Biochemist: The target is a lipocalin-like domain-containing protein from Bacteroidota, possibly just one domain of it, and the binder is a 114-residue nanobody.

Target sequence: MTSLSASGATTTVTSGTWKITLYDDSGNNETSDYTSYSFKFEDDGTLKATSGGTTHLGTWSISDDDDSPEDIDLNIFFAAPEKLEELTDDWDILEYTSSQIRLRDVSGGSGETDLLTFELI

Starting nanobody: QVQLQESGGGLVQAGGSLRLSCAASGSVSSINAMGWYRQAPGKQREFVAISAGSGTEYAGSVKGRFTISRDNAKNTVYLQMNSLEPEDTAVYYCNVVIGTEQYWGQGTQVTVSA

Co-folded model of the target and the binder:
């Protein structure tokens, strides 16, 4: 049984190219806005989103909780365009496999839940 | 705590050039990206350029005219703006990204006269 860890998450996200197969923004499924994008998490902390030959640049990092090391965040930032900018958040990692990364963000104020899933291409 | 100090704005004629600088200080050991945005009167702030790792990206409206560069030893980002047009008139903001947190400068005015 494999526990979540920062090193395991890092190895997973950097191991290939990913597509989004679920983006649910507080109950609004917006997955179709992302079907043309592929995502590459580079070793230097850059995150590249490519669609139609155009590449947009963002950043990523993995952080954990000192008291609960299995509470692992995948932090994502994009500067533009708006639909990629919407992915900017510190996402809780729910699970990862060699081919799937499932993420969640819960708003502390409202309790709204956003879901984001990457699958290996 | 991150402090950003911008400089280099001013008034220039169309076709001219300016170089903006922004130095970051304080808790800057883990900067993920540095960049520039701008806000023209009556418009929303818009992306201009970003430098992250060895990569760069530009807004389409400035590509080929503006160049972003970094001096990582000084935690300083630059924007070389060439072939300036009146439509480039805006307040230019330095942006620094650490994790998902963004830090912003106070802005420097760039005015391009016809």
């Amino acid at each position: 049984m494999t526990s979540l860890s920062a090193s395991g998450a890092t190895t997973t996200v950097t191991s290939g190219t990913w597509k989004i197969t679920l983006y649910d923004d507080s109950g609004n499924n917006e997955t179709s806005d992302y079907t043309s994008y592929s995502f590459k998490f580079e070793d230097d902390g850059t995150l590249k989103a490519t669609s139609g030959g155009t590449t947009h640049l963002g950043t990523w990092s993995i952080s954990d909780d000192d008291d609960s090391p299995e509470d692992i965040d995948l932090n994502i930032f994009f500067a533009a365009p708006e639909k990629l900018e919407e992915l900017t958040d510190d996402w809780d990692i729910l699970e990862y496999t060699s081919s799937q990364i499932r993420l969640r963000d819960v708003s502390g104020g409202s309790g709204e839940t956003d879901l984001l899933t990457f699958e290996l291409i | 705590q991150v402090q950003l100090q911008e400089s280099g704005g001013g008034l220039v004629q169309a076709g001219g050039s300016l170089r903006l600088s922004c130095a970051a200080s304080g808790s800057v050991s883990s900067i993920n990206a540095m960049g520039w945005y701008r806000q023209a009167p009556g418009k929303q702030r818009e992306f201009v350029a970003i430098s992250a790792g060895s990569g760069t990206e530009y807004a389409g409206s400035v590509k080929g005219r503006f160049t972003i560069s970094r001096d990582n030893a000084k935690n300083t980002v630059y924007l070389q703006m060439n072939s300036l047009e009146p439509e480039d008139t805006a307040v230019y903001y330095c942006n620094v990204v650490i994790g998902t947190e963004q830090y912003w400068g106070q802005g420097t005015q760039v005015t391009v006269s016809a």

Where is the site?

Structural biologist: On the target's strands and neighbouring loops, around its His56, Leu57, Thr59 and Phe77. Numbering runs sequentially along each chain, without an antibody scheme. All structures and binding effects here are computed predictions, not laboratory measurements.

Biochemist: Let's compare each candidate with the incumbent, the best design so far. Claim: the nanobody substitution p.Thr56Gly makes a better binder. Agree or disagree?

Structural biologist: Disagree; it's predicted to bind worse. Threonine and glycine at this CDR2 position both only graze target Leu57, so the contacts don't explain it. Glycine may make the loop too flexible.

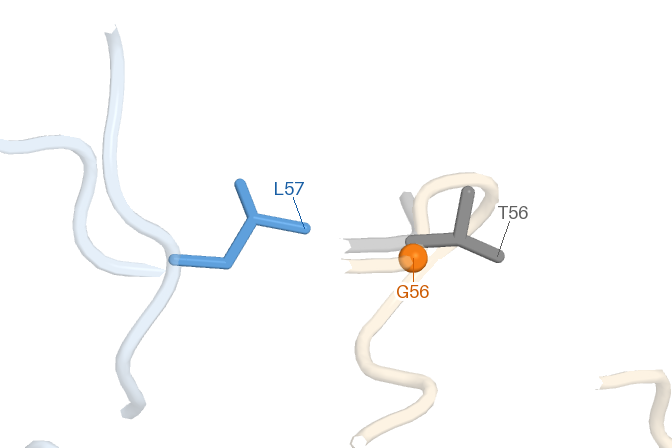
Binder p.Thr56Gly beside target Leu57, with the old side chain gray, the new residue orange and target residues blue. These views use one predicted model apiece and draw its polar contacts as dashes; the text goes by what most predictions agree on, which may be fewer bonds.

Biochemist: Does the p.Glu57Lys candidate lose affinity?

Structural biologist: Yes, the predicted loss is large. Glu57 in CDR2 rests against target His56 and hydrogen-bonds to both that residue and the target's Leu57 backbone. With lysine, the nanobody has no reliable placement. Lysine's side chain reverses the charge and cannot accept hydrogen bonds, which probably removes an anchor.

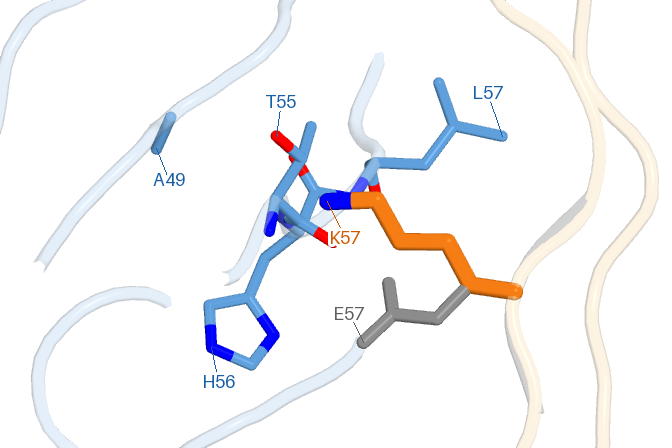
Binder p.Glu57Lys overlaid on the earlier pose, near target Thr55, His56 and Leu57.

Biochemist: Before I put p.Val97Met on the order sheet, does it hurt binding?

Structural biologist: Yes, modelled binding suffers. Methionine keeps this CDR3 position against target Phe77, but the binder's Thr100 loses contact with target Asp89. Compact, branched valine may seat the loop better than a long, flexible side chain does.

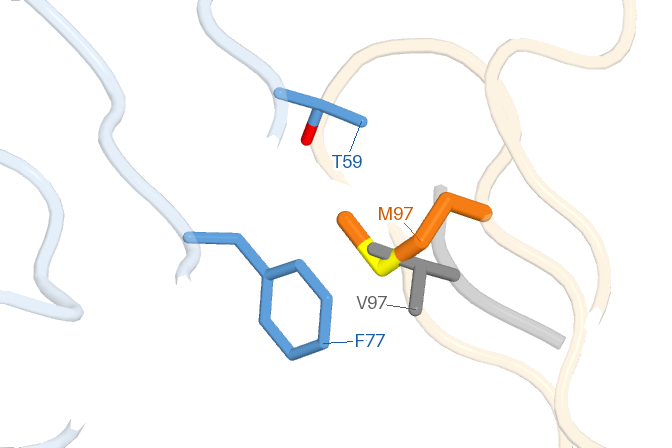
Binder p.Val97Met with target Thr59 and Phe77.

Biochemist: Would p.Ile50Val/p.Ala52Phe/p.Ser54Phe/p.Gly55Asp count as affinity maturation?

Structural biologist: No, it sharply erodes predicted affinity. In the incumbent's CDR2, Ala52 sits against target Leu57, while the other three make only light contacts. The candidate has no convincing docked arrangement. Two phenylalanines might crowd the loop, but I can't single out one substitution.

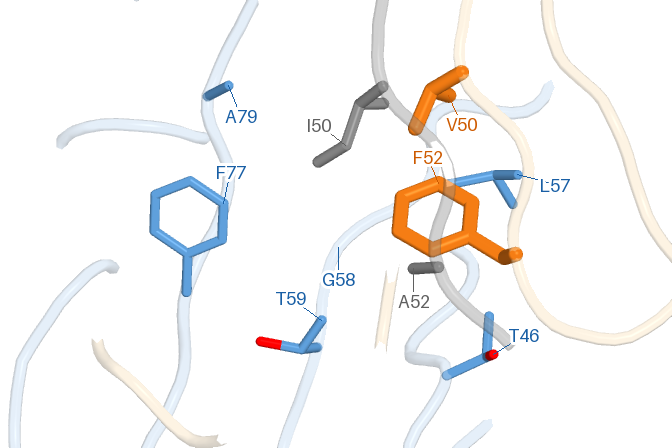
Binder p.Ile50Val/p.Ala52Phe near target Leu57, Thr59, Phe77 and Ala79.

Biochemist: Could p.Ile50Leu/p.Gly53Leu/p.Ser54Pro/p.Asn95Gly boost binding?

Structural biologist: No, binding is expected to fall steeply, and no dependable pose emerges. The three original CDR2 residues skim the target, and Asn95 in CDR3 has no consistent partner there. Changes involving glycine and proline alter backbone freedom, so the loops may lose their shape. The starting design remains the incumbent.

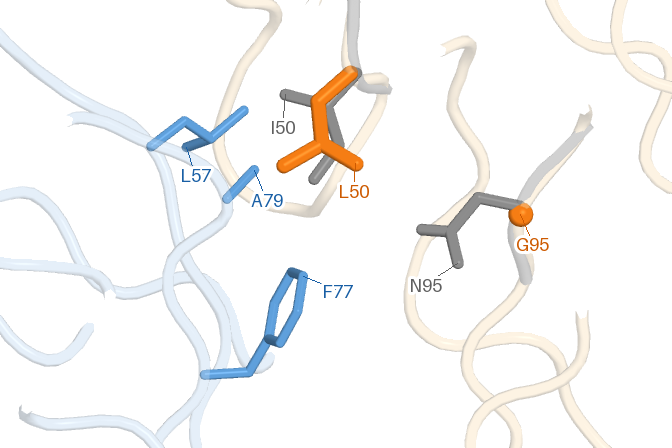
Binder p.Ile50Leu/p.Asn95Gly overlaid on the earlier pose, with target Leu57, Phe77 and Ala79.

Biochemist: Tell me whether p.Gly99Arg affects binding.

Structural biologist: It seems to: predicted binding improves, and this becomes the incumbent. Gly99 in CDR3 brushes target Thr59, Ser61 and Phe77; arginine also reaches target Ser63 and Asn75. A long, positive side chain may suit this polar patch on an acidic target, though such light contacts leave the reason uncertain.

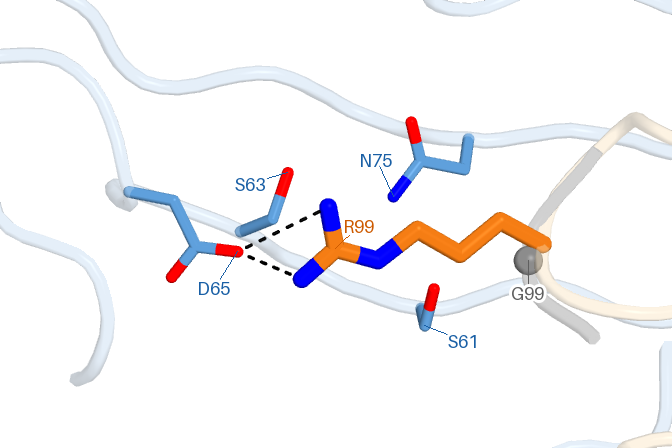
Binder p.Gly99Arg with target Ser61, Ser63, Asp65 and Asn75.

Biochemist: Claim: adding p.Ile50Tyr beats the incumbent. Agree or disagree?

Structural biologist: Disagree; computed binding is far worse. Ile50 in CDR2 lightly touches target Leu57, Phe77 and Ala79. Tyrosine presses more closely on the latter two, but the binder's Thr100 loses contact with target Asp90. The larger ring may gain local packing at the expense of the overall fit.

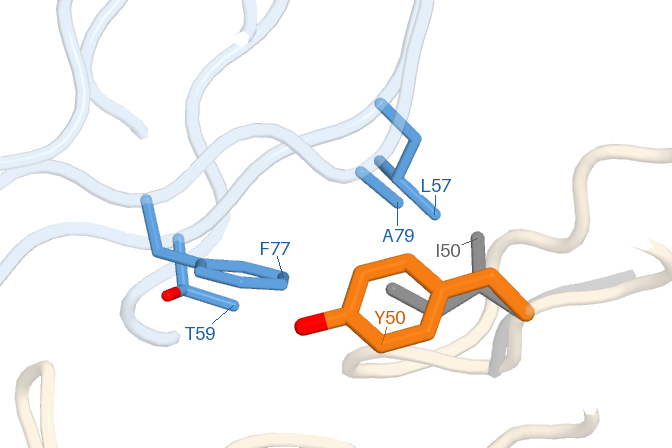
Binder p.Ile50Tyr among target Leu57, Thr59, Phe77 and Ala79.

Biochemist: Does p.Ala33Phe/p.Ser54Lys/p.Thr56Gln/p.Arg99His lose affinity?

Structural biologist: Yes, predicted affinity drops heavily. In CDR1, Phe33 lies against target Gly58, Thr59 and Phe77, where alanine hardly reaches, and binder His99 hydrogen-bonds to target Thr59 and Ser61. However, binder position 54 loses its backbone hydrogen bond to target Asp44, and framework Phe47 leaves target Ala79 and Ala80. Those losses may outweigh the new contacts.

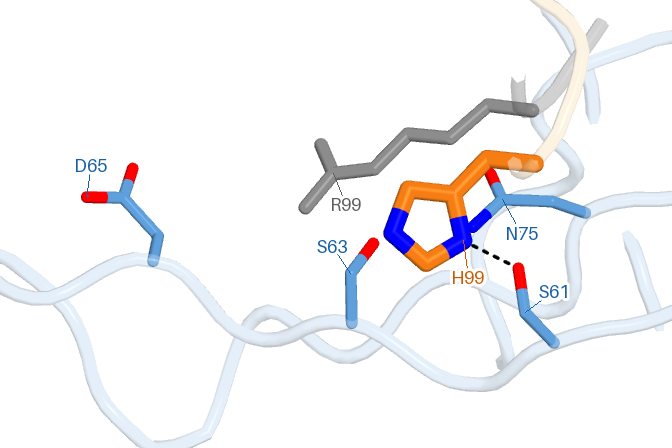
Binder p.Arg99His with target Ser61, Ser63, Asp65 and Asn75.

Biochemist: Before I order p.Gly53Met, does it hurt binding?

Structural biologist: Yes, binding suffers in the prediction. Methionine turns a glancing CDR2 contact with target Asp44 into packing, and binder Ser54 gains hydrogen bonds to target Thr46. But target Leu57 loses its packing with binder Ala52 while gaining some with binder Glu57. The bulk may shift the loop unfavorably.

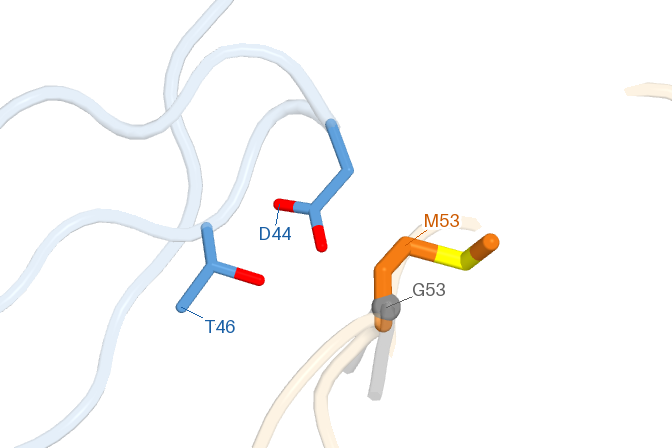
Binder p.Gly53Met beside target Asp44 and Thr46.

Biochemist: Would p.Ala52Val/p.Glu57Arg/p.Val97Pro/p.Arg99Ala mature affinity?

Structural biologist: No, modelled affinity erodes badly, leaving no trustworthy pose. These CDR2 and CDR3 substitutions replace the residues resting on target Leu57, His56 and Phe77, and remove the arginine. Another charge reversal at binder position 57 is a plausible contributor, but it isn't isolated here.

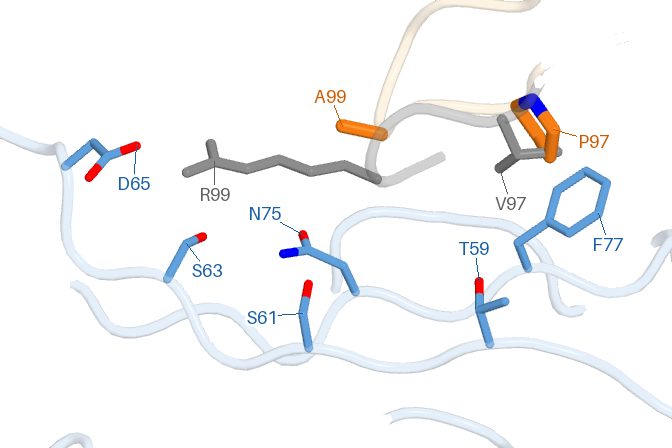
Binder p.Val97Pro/p.Arg99Ala overlaid on the earlier pose, near target Thr59, Ser61, Asn75 and Phe77.

Biochemist: Could p.Asn32Val/p.Ile50Phe/p.Val97Asn/p.Thr100Arg strengthen binding?

Structural biologist: No, it's predicted to weaken binding greatly. Binder Val32 keeps target Thr59 and adds target Gly45, while binder Phe50 packs more broadly than isoleucine. In CDR3, though, position 97 moves from target Phe77 to Thr59, and position 100 trades target Asp89 and Asp90 for Ser63. Losing those CDR3 contacts may be the cost.

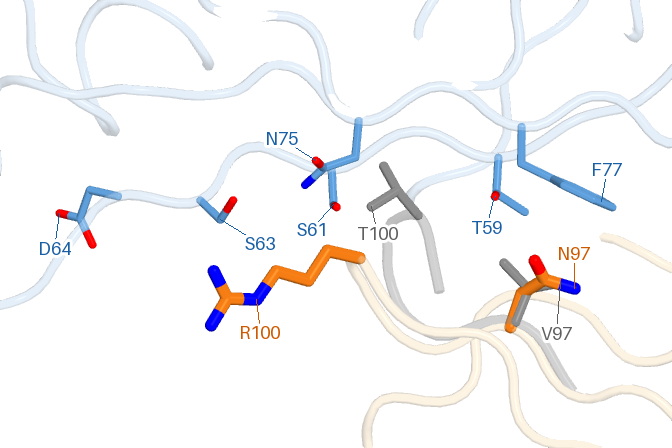
Binder p.Val97Asn/p.Thr100Arg near target Thr59, Ser63, Asn75 and Phe77, with the old binder overlaid on the new pose.

Biochemist: Tell me whether p.Ala33Gln/p.Ala52Ile/p.Arg99Tyr/p.Gln102Val affects binding.

Structural biologist: It seems to: computed binding weakens severely. All three CDRs change, including Ala52 against target Leu57 and Gln102 against target Phe77. The candidate's placement is too uncertain for its contacts to explain the loss.

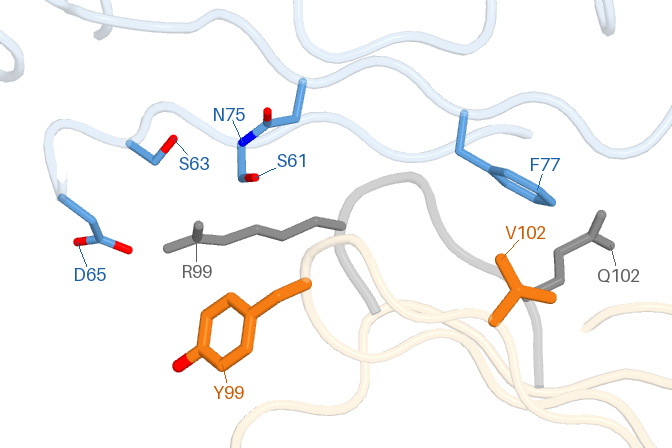
Binder p.Arg99Tyr/p.Gln102Val overlaid on the earlier pose, near target Ser61, Asn75 and Phe77.

Biochemist: Claim: p.Gly55Asp binds better than the incumbent. Agree or disagree?

Structural biologist: Disagree; it's predicted to be about equal. Where glycine in CDR2 just grazes target Leu57, aspartate rests on it and forms a salt bridge with target Lys48. It also approaches target Asp44, so repulsion may cancel the gain. The incumbent still carries only p.Gly99Arg.

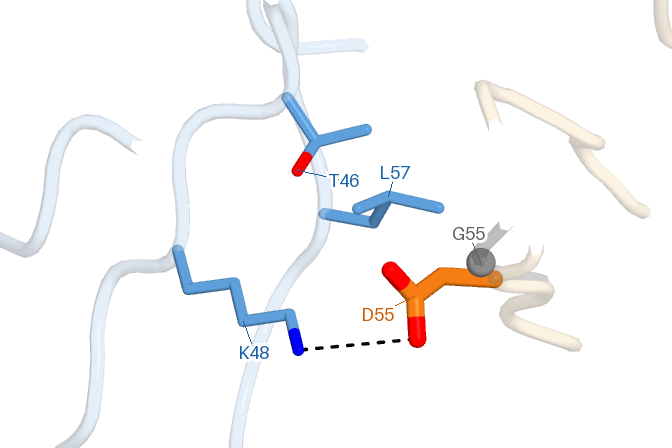
Binder p.Gly55Asp with target Thr46, Lys48 and Leu57.

Biochemist: Does p.Asn32Gln/p.Gly53Ala/p.Ser54Asp/p.Gly55Asp lose affinity?

Structural biologist: No, it gains predicted affinity and becomes the incumbent. Gln32 in CDR1, one methylene longer than asparagine, stays on target Thr59 and adds a hydrogen bond to the target's Trp60 backbone. In CDR2, Ala53 settles against target Asp44, while position 54 gives up its backbone hydrogen bond to that residue and has no lasting contact. Binder Asp55 again pairs with target Lys48, close to target Asp44. Since p.Gly55Asp alone is neutral, the gain presumably needs at least one of its companions.

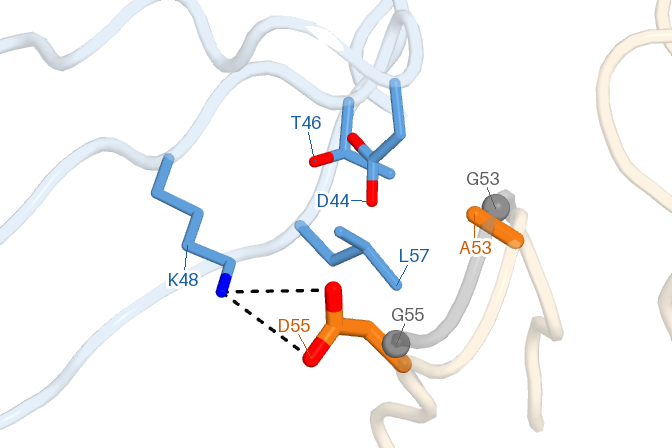
Binder p.Gly53Ala/p.Gly55Asp with target Asp44, Thr46, Lys48 and Leu57.

Biochemist: Before p.Thr56Ser goes on the order sheet, does it hurt binding?

Structural biologist: No, the prediction is essentially neutral, and threonine stays. Both residues only brush target Leu57. As serine is tolerated and glycine isn't, this CDR2 position may need a side chain, perhaps one with a hydroxyl, to steady the loop.

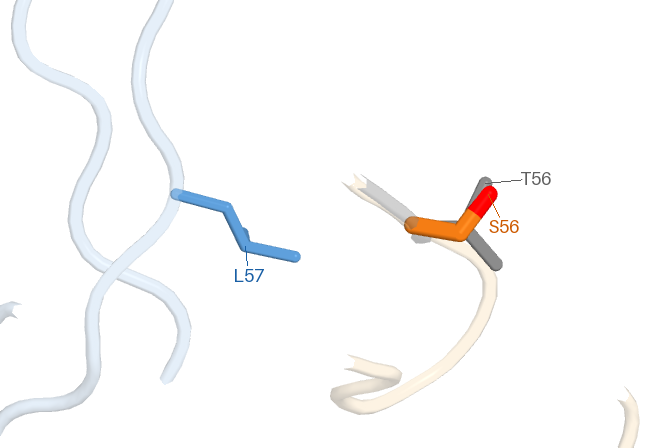
Binder p.Thr56Ser beside target Leu57.

Biochemist: Would p.Ala53Ser be an affinity-maturing change?

Structural biologist: No, modelled affinity stays flat, so alanine is kept. Serine preserves this CDR2 contact with target Asp44 and adds a hydrogen bond to it. That bond may merely repay the cost of taking both groups away from water.

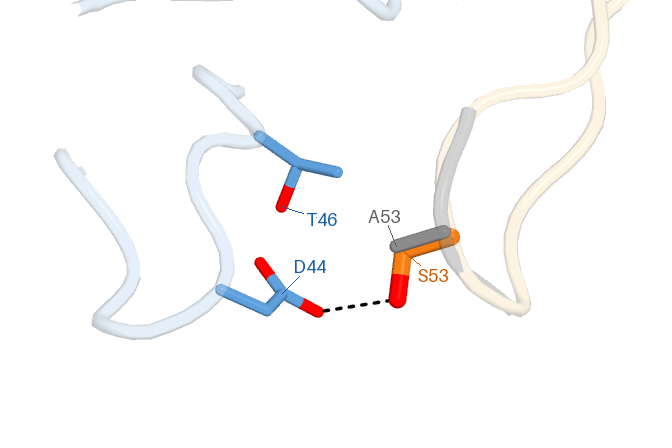
Binder p.Ala53Ser beside target Asp44 and Thr46.

Biochemist: Could p.Gln32Asp/p.Ala53Gly/p.Arg99Asp/p.Thr100Asn boost binding?

Structural biologist: No, binding is expected to be far weaker. The incumbent's residues engage target Thr59 and Trp60 from CDR1, target Asp44 from CDR2, and target Asn75, Asp89 and Asp90 from CDR3. None of the replacements holds a stable contact, the pose shifts, and binder Ala52 leaves target Leu57. The acidic target may repel the added negative charge.

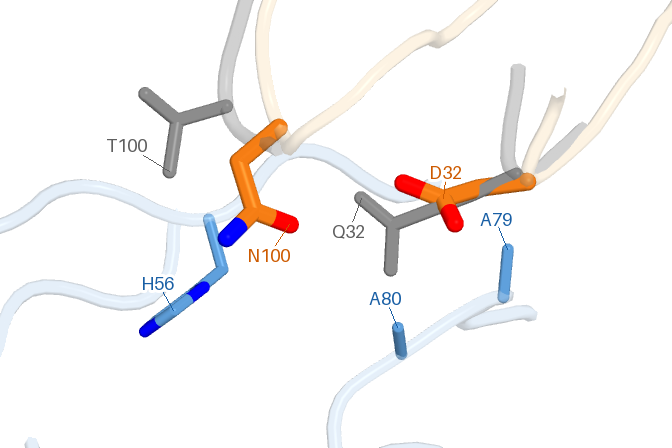
Binder p.Gln32Asp/p.Thr100Asn with target His56, Ala79 and Ala80, the old binder overlaid on the new pose.

Biochemist: Which design comes out best overall?

Structural biologist: The one carrying p.Asn32Gln/p.Gly53Ala/p.Ser54Asp/p.Gly55Asp/p.Gly99Arg. It's predicted to bind far better than the start, with a confidently modelled interface.

Final nanobody: QVQLQESGGGLVQAGGSLRLSCAASGSVSSIQAMGWYRQAPGKQREFVAISAADDTEYAGSVKGRFTISRDNAKNTVYLQMNSLEPEDTAVYYCNVVIRTEQYWGQGTQVTVSA

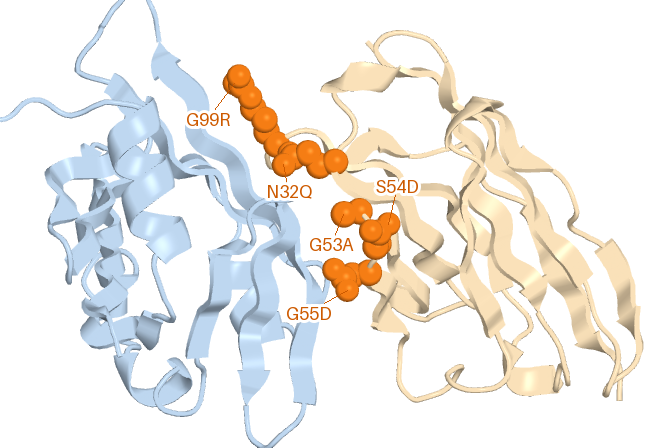
The whole final complex, with the target pale blue, the binder pale orange and side chains that differ from the start as orange spheres.

Biochemist: So what does this target want from a binder?

Structural biologist: The predictions favor modest hydrophobic side chains at the centre: binder Ile50 and Ala52 on target Leu57, and binder Val97, joined by Gln102, on target Phe77. Framework Phe47 covers target Ala79 and Ala80, though no candidate varies it.

Around that centre, they favor polar partners: binder Glu57 bonding to target His56 and the Leu57 backbone, binder Arg99 at target Asn75, and binder Thr100 by target Asn75, Asp89 and Asp90. In CDR2, alanine or serine suits position 53, and threonine or serine position 56. Binder Gln32, Ala53, Asp54 and Asp55 show a benefit only as a group.

They disfavor lysine at binder position 57, tyrosine at 50, methionine at 53 or 97, and glycine at 56. More generally, they argue against bulk that adds a local contact while dislodging an established one elsewhere.